The target was a 4Fe-4S ferredoxin-type domain-containing protein from a Candidatus Bathyarchaeota archaeon.

Target sequence: MSNRLIFKTRTCEVIIDYDKCIAPKCRFTCVKADRLYGRSILKIADGKPVLAVSMDEASRICNECLACEIHCEWSGGKAVKVVVPL

Starting minibinder sequence: SRPAREFIELFEEIVKETSDPDLIRLMAKVAIVGQRNGDAEMAADNLMLIFEMMGIDDDDLKSRFLSKFKLVVEDGSDSSEIISFLKKYLQ

In silico complex, binder last:
Amino acid sequence: MSNRLIFKTRTCEVIIDYDKCIAPKCRFTCVKADRLYGRSILKIADGKPVLAVSMDEASRICNECLACEIHCEWSGGKAVKVVVPL
Amino acid sequence: SRPAREFIELFEEIVKETSDPDLIRLMAKVAIVGQRNGDAEMAADNLMLIFEMMGIDDDDLKSRFLSKFKLVVEDGSDSSEIISFLKKYLQ
């Protein structure tokens, strides 16, 4: 089993690869971005970004802004990927 | 349609300005989801950030791209064509 958080959204799938995650060094930029631009579905627990809500609730409330991936690419470990289905 | 062709041409012009395939893929994903969800303003804000990450200095190109992107999202009639084009960059 890989060391990842995976949850679905309305049209996408979000993957956080904890092997690439450099939190807290990035100061949890993905969680901050989610709070500023998203629906606050992420929180900090045990030095890692985790779901603040159930997976079912995350799939209902995520606005698919991709801010978590964008900010992790810019100032994080490039650990957050949103899979857009082909 | 002419707006869809102009968007595609501008997208390809942006691709020429960057050598980072991960950023091109990220740009395509944001554009696809913006087109699919009809959220031109949120997607445009994210595209501006991606342009900064790409280091693109051509303000006129960026402005023309974002203006055309908002137009094709708001019109919506060419969504299938635009999304099909953008998906080529997810491969």

All structures and effects on binding described here came from computation rather than measurement.

The first variant, M53K in binder helix 3, came out behind in the prediction, so the starting design remained the reference, the best design so far. M53 had rested against target E73 and W74, whereas lysine kept only W74 and formed no salt bridge with E73. This patch probably suited a flexible nonpolar side chain better than one with a charged tip.

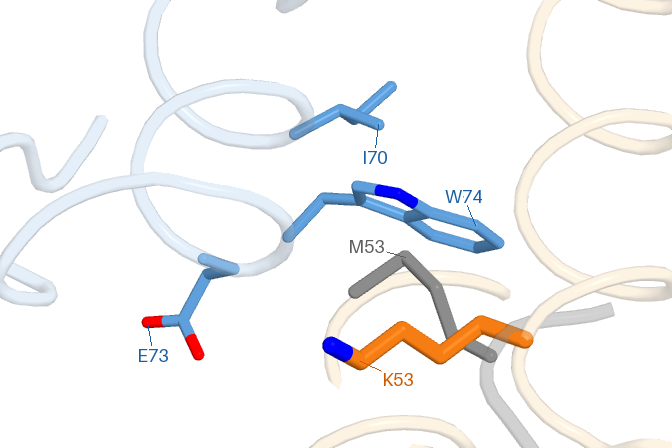
M53K beside target I70, E73 and W74, with the old side chain in gray, the new one in orange and target residues in blue. Only one of the repeated predictions is pictured each time, with dashes for its possible hydrogen bonds; some don't hold up in repeat predictions, and the text doesn't count them.

Q91S, at the binder's C-terminus, was predicted to be tolerated. Neither glutamine nor serine held a steady contact with the target, so shortening this polar side chain had little to disturb. The reference kept Q91.

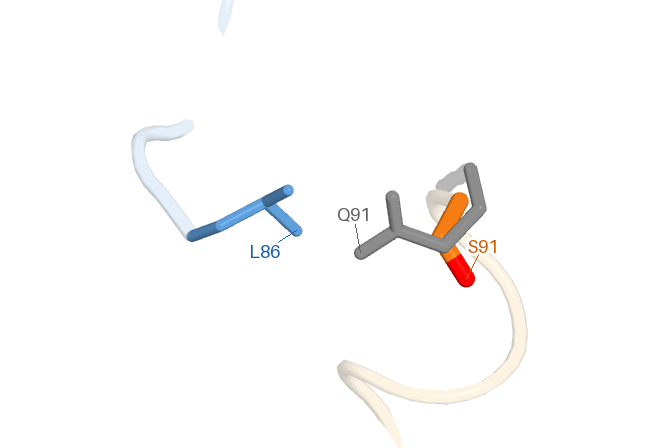
Q91S with target L86.

Predicted affinity stayed about level with G38R, in a binder loop. Like the glycine, the arginine found no lasting partner on the target. Neighboring binder N37 lost its hydrogen bond to target R10 at no evident cost, and the substitution was not kept.

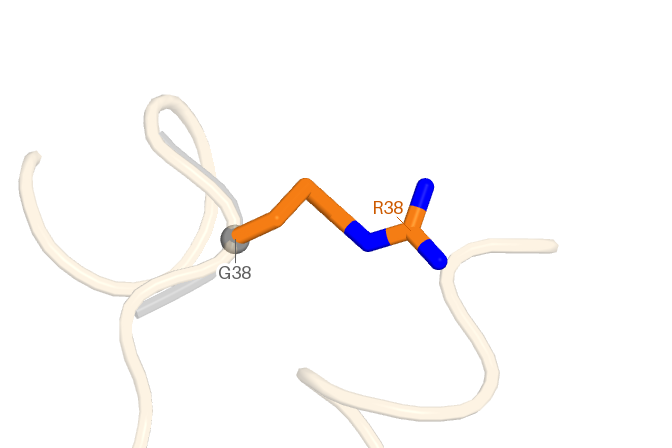
G38R, with no target residue near enough to draw.

R25K in binder helix 2 made no appreciable difference to the prediction. It exchanged one positive side chain for another at a position where neither engaged the target, and the reference stood.

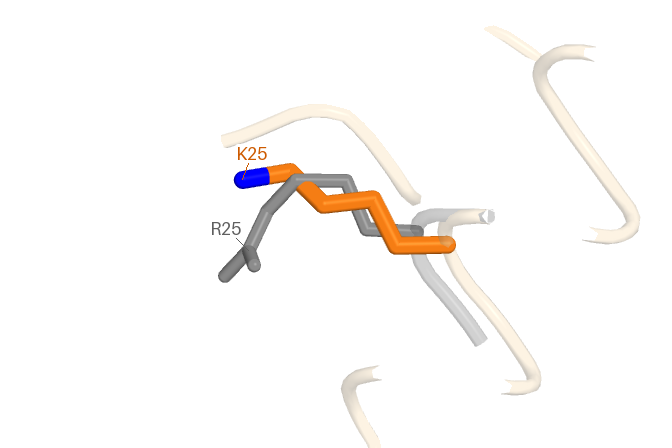
R25K, with no target residue within drawing range.

The L90N variant, in binder helix 5, came out roughly even with the reference in the prediction. Leucine had made nonpolar contact with target V84 and L86. Asparagine still touched L86 and hydrogen-bonded to the V84 backbone, which may have offset the lost hydrophobic surface. L90 was retained.

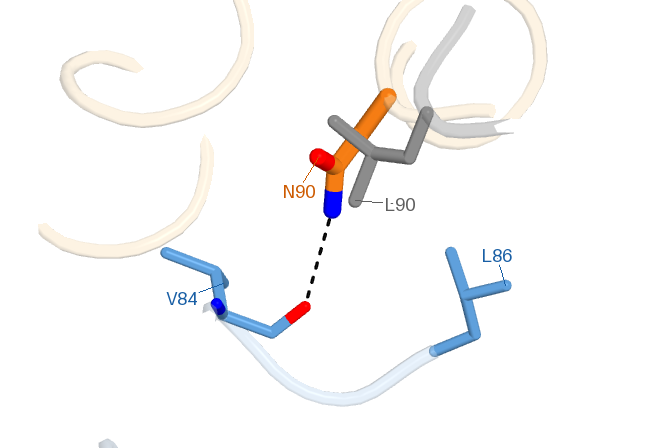
L90N next to target V84 and L86.

N46Q in binder helix 3 was predicted to boost binding. Asparagine had hydrogen-bonded to the backbone of target C65 and touched I70. Glutamine gave up that bond but lay against target Y37 and A67 as well as I70. Its extra methylene apparently let it fill more of this largely nonpolar patch, outweighing the lost bond. This variant became the reference.

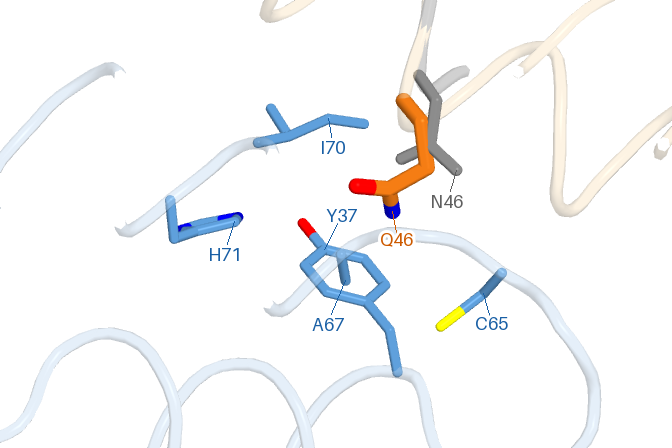
N46Q among target Y37, C65, A67, I70 and H71.

On that background, P21E in binder helix 2 was predicted to be neutral. Neither residue made a persistent target contact, and exchanging a rigid ring for a flexible acid brought no evident benefit. It was not carried forward.

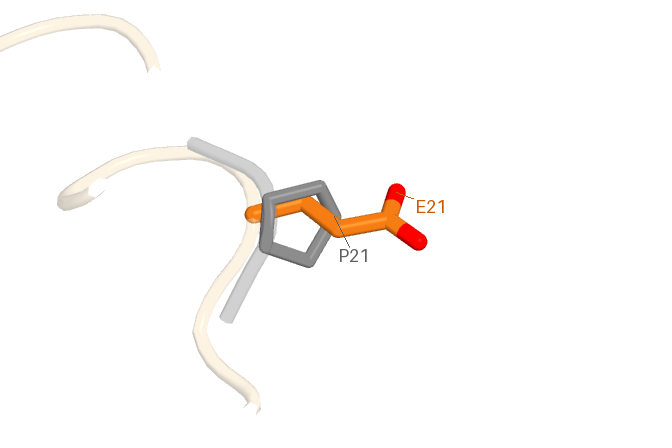
P21E, with no target residue close enough to show.

N37D, also in binder helix 2, left predicted affinity essentially unchanged. Asparagine had hydrogen-bonded to target R10 and E64. Aspartate formed a salt bridge with R10 but placed its negative charge near E64, which binder M42 now also touched. Attraction and repulsion plausibly cancelled, and the reference kept the neutral amide.

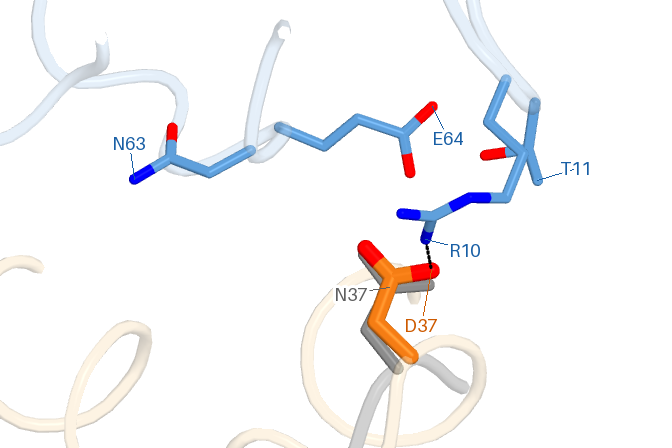
N37D with target R10, T11, N63 and E64.

K29P in binder helix 2 was predicted to destabilize the complex. Lysine had formed a salt bridge with target E69, hydrogen-bonded to the V82 backbone and leaned on V84. Proline preserved only the V84 contact. The lost polar interactions were a likely cause, although proline, lacking a backbone NH, may also have strained the helix. K29 stayed.

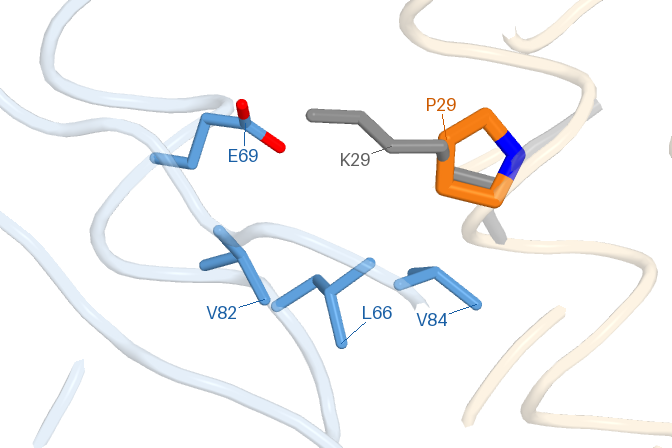
K29P near target L66, E69, V82 and V84.

Q91K finished about level with the reference in the prediction and was not adopted. In this reference the binder's terminal glutamine touched target L86, while lysine made no steady contact. That contact at the chain end therefore seemed to contribute little.

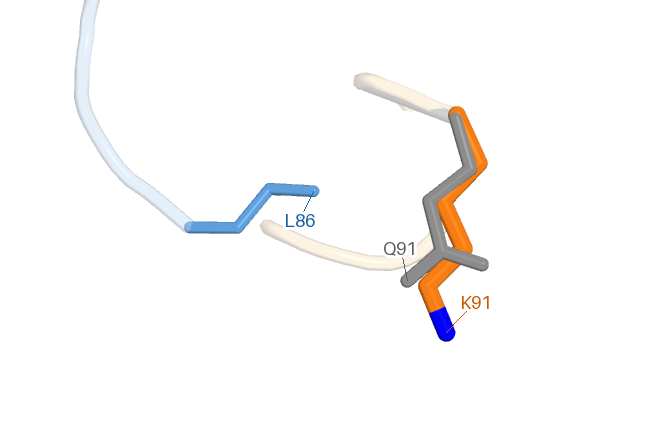
Q91K alongside target L86.

Predicted affinity increased with L49V in binder helix 3. Leucine had contacted target I70 and H71 in the reference, while valine sat against I70 and W74. The shorter, branched side chain may have fitted more comfortably beside the tryptophan ring, though leucine had also reached W74 in the starting design, so the contacts did not fully explain the gain. Binder D22 also came near the like charge of target E73. The variant, carrying N46Q and L49V, became the reference.

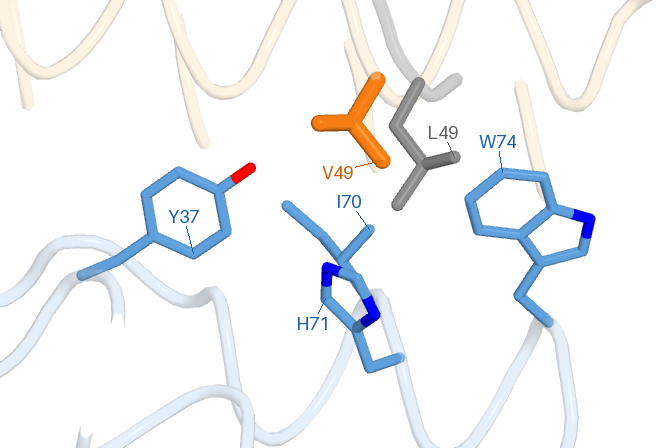
L49V among target Y37, I70, H71 and W74.

The reversion Q46N was predicted to diminish binding. Glutamine had been touching target Y37, C65, A67 and I70. Asparagine recovered the hydrogen bond to the C65 backbone and kept I70, but no longer reached Y37 or A67. A new contact between binder V30 and target I70 did not make up the difference. This supported the value of glutamine's reach with either leucine or valine at binder position 49, and Q46 was kept.

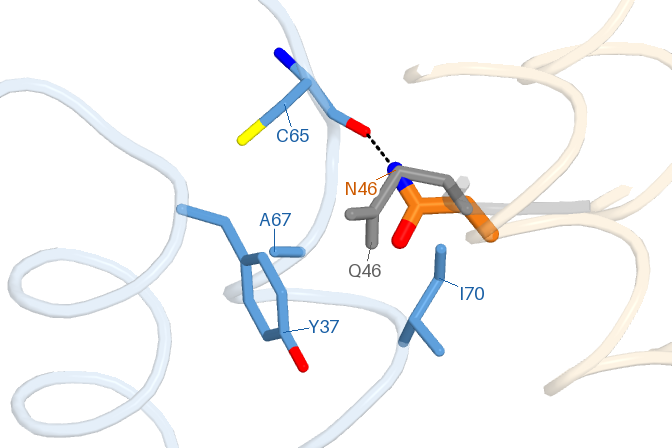
Q46N with target Y37, C65, A67 and I70.

N37D, now in the presence of V49, was again predicted to be tolerated. As before, hydrogen bonds to target R10 and E64 gave way to a salt bridge with R10 and a like charge near E64. Elsewhere, binder I32 met target V84, binder M53 met target I70, and binder R36 hydrogen-bonded to the backbone of target P85. These additions yielded no net advantage, and the reference was unchanged.

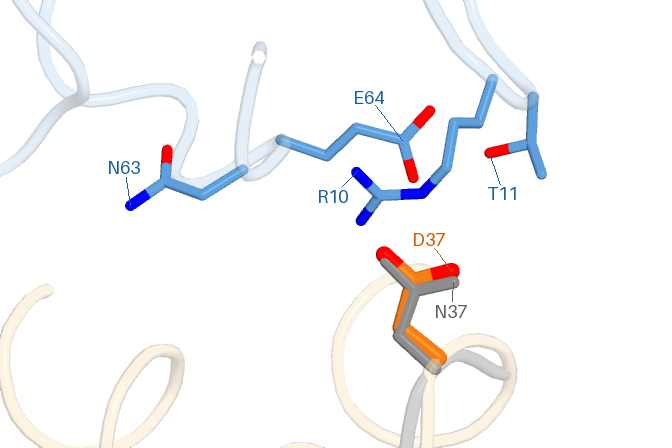
N37D beside target R10, T11, N63 and E64.

With K87R in binder helix 5, predicted binding held steady. Both side chains lay against target L86, suggesting that the aliphatic stem of either served equally well. K87 remained in place.

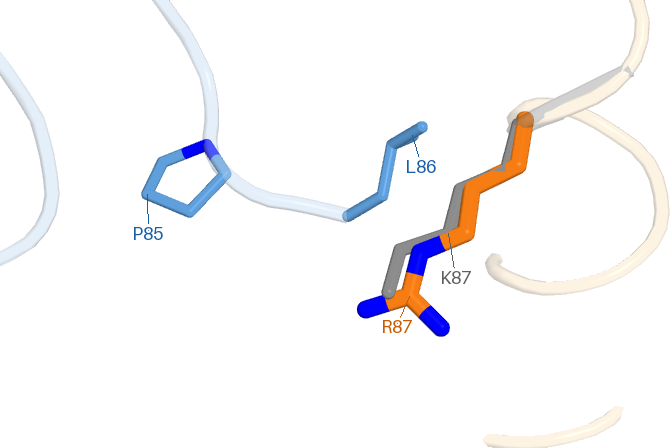
K87R next to target P85 and L86.

V33E in binder helix 2 came out neither ahead nor behind in the prediction. Valine had touched target E64, L66 and V84. Glutamate kept L66 and V84, added target C12 and hydrogen-bonded to T11, but brought its charge close to E64. Binder K29 and I32 gained contacts with target L66 and V84, respectively, and binder R36 bonded to the target P85 backbone. Repulsion and the cost of partly burying a carboxylate may have absorbed these gains. The reference kept V33.

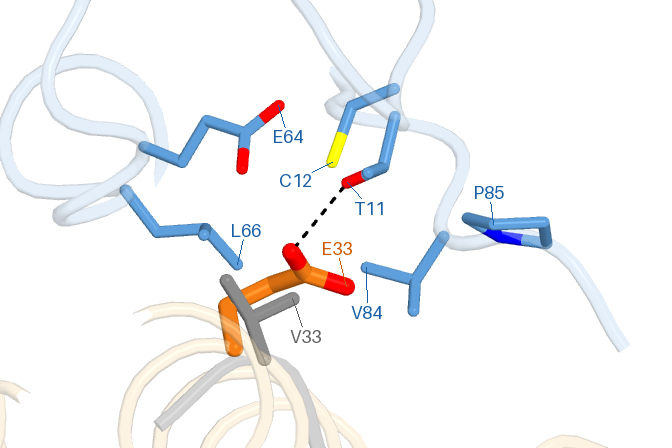
V33E among target T11, C12, E64, L66, V84 and P85.

At the same position, V33W decreased predicted affinity. Tryptophan hydrogen-bonded to the backbone of target N63 and E64 and lay against E64 and C65, but lost L66 and V84, which both valine and glutamate had touched. Surrounding contacts shifted too: binder N37 lost its hydrogen bond to target E64, and binder M42 moved from target N63 to Y37. The bulky ring probably could not settle against L66 and V84 and disturbed its neighbors. It was discarded.

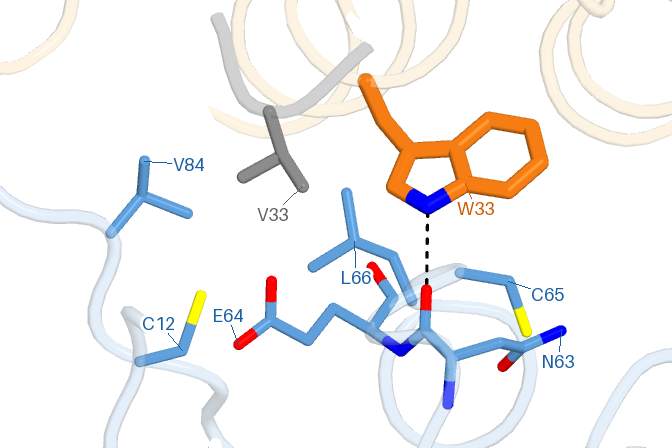
V33W with target C12, N63, E64, C65, L66 and V84.

Q46W in binder helix 3 was predicted to be severely damaging. Locally, tryptophan kept glutamine's contacts with target Y37, A67 and I70, added H71 and hydrogen-bonded to the C65 backbone. On binder helix 2, however, V30 lost target L66 and V33 lost target V84, although binder L23 and I32 picked up target E73 and V84, respectively. The large ring may have shifted the binder and loosened its central hydrophobic contacts. Q46 was retained.

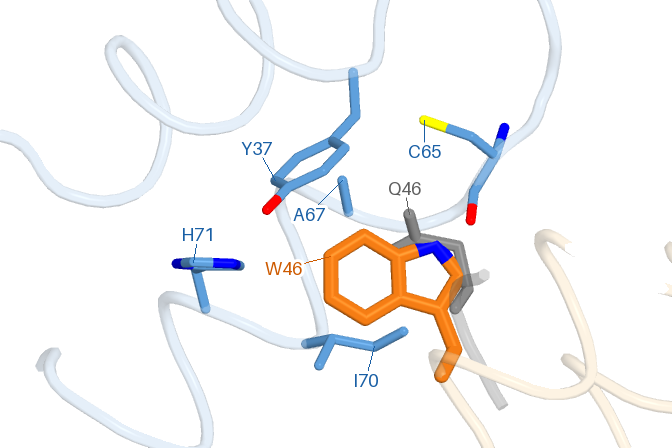
Q46W among target Y37, C65, A67, I70 and H71.

The best design overall carried N46Q and L49V. It came out far ahead of the starting design in the prediction, and its interface was modelled with confidence.

Final sequence: SRPAREFIELFEEIVKETSDPDLIRLMAKVAIVGQRNGDAEMAADQLMVIFEMMGIDDDDLKSRFLSKFKLVVEDGSDSSEIISFLKKYLQ

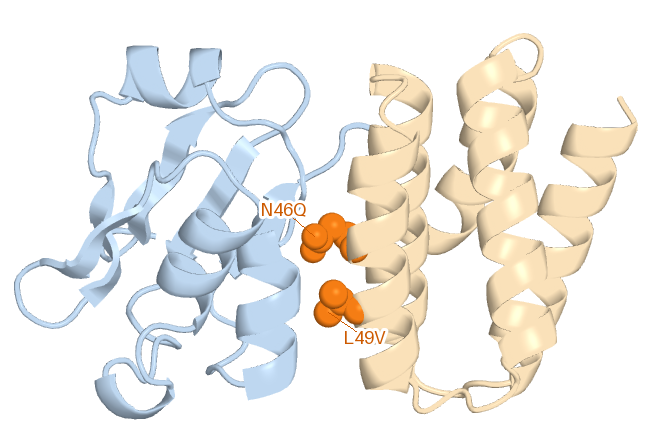
The whole final complex, with the target in pale blue, the binder in pale orange and the substituted side chains Q46 and V49 as orange spheres.

Against this target, the predictions favored a binder whose helices 2 and 3 covered the nonpolar surface formed by target L66, I70, W74 and V84, using binder L26, V30, V33, V49, I50 and M53. Side-chain size mattered most clearly on helix 3. Binder position 46 did best with glutamine, long enough to reach target Y37 and A67 without tryptophan's bulk. Position 49 favored compact valine over leucine, and position 53 favored methionine over lysine.

On binder helix 2, the predictions favored lysine at 29, paired with target E69 and the V82 backbone, and a side chain at 33 that stayed against target L66 and V84, as valine and glutamate did. Binder position 37 accepted an amide or an acid between target R10 and E64. The substitutions tried at binder positions 87 and 90, by the target's C-terminus, and at 21, 25, 38 and 91 offered no predicted gain. The choices to avoid were proline at 29, lysine at 53, the shorter asparagine at 46, and tryptophan at 33 or especially 46, where new local contacts came with losses elsewhere in the interface.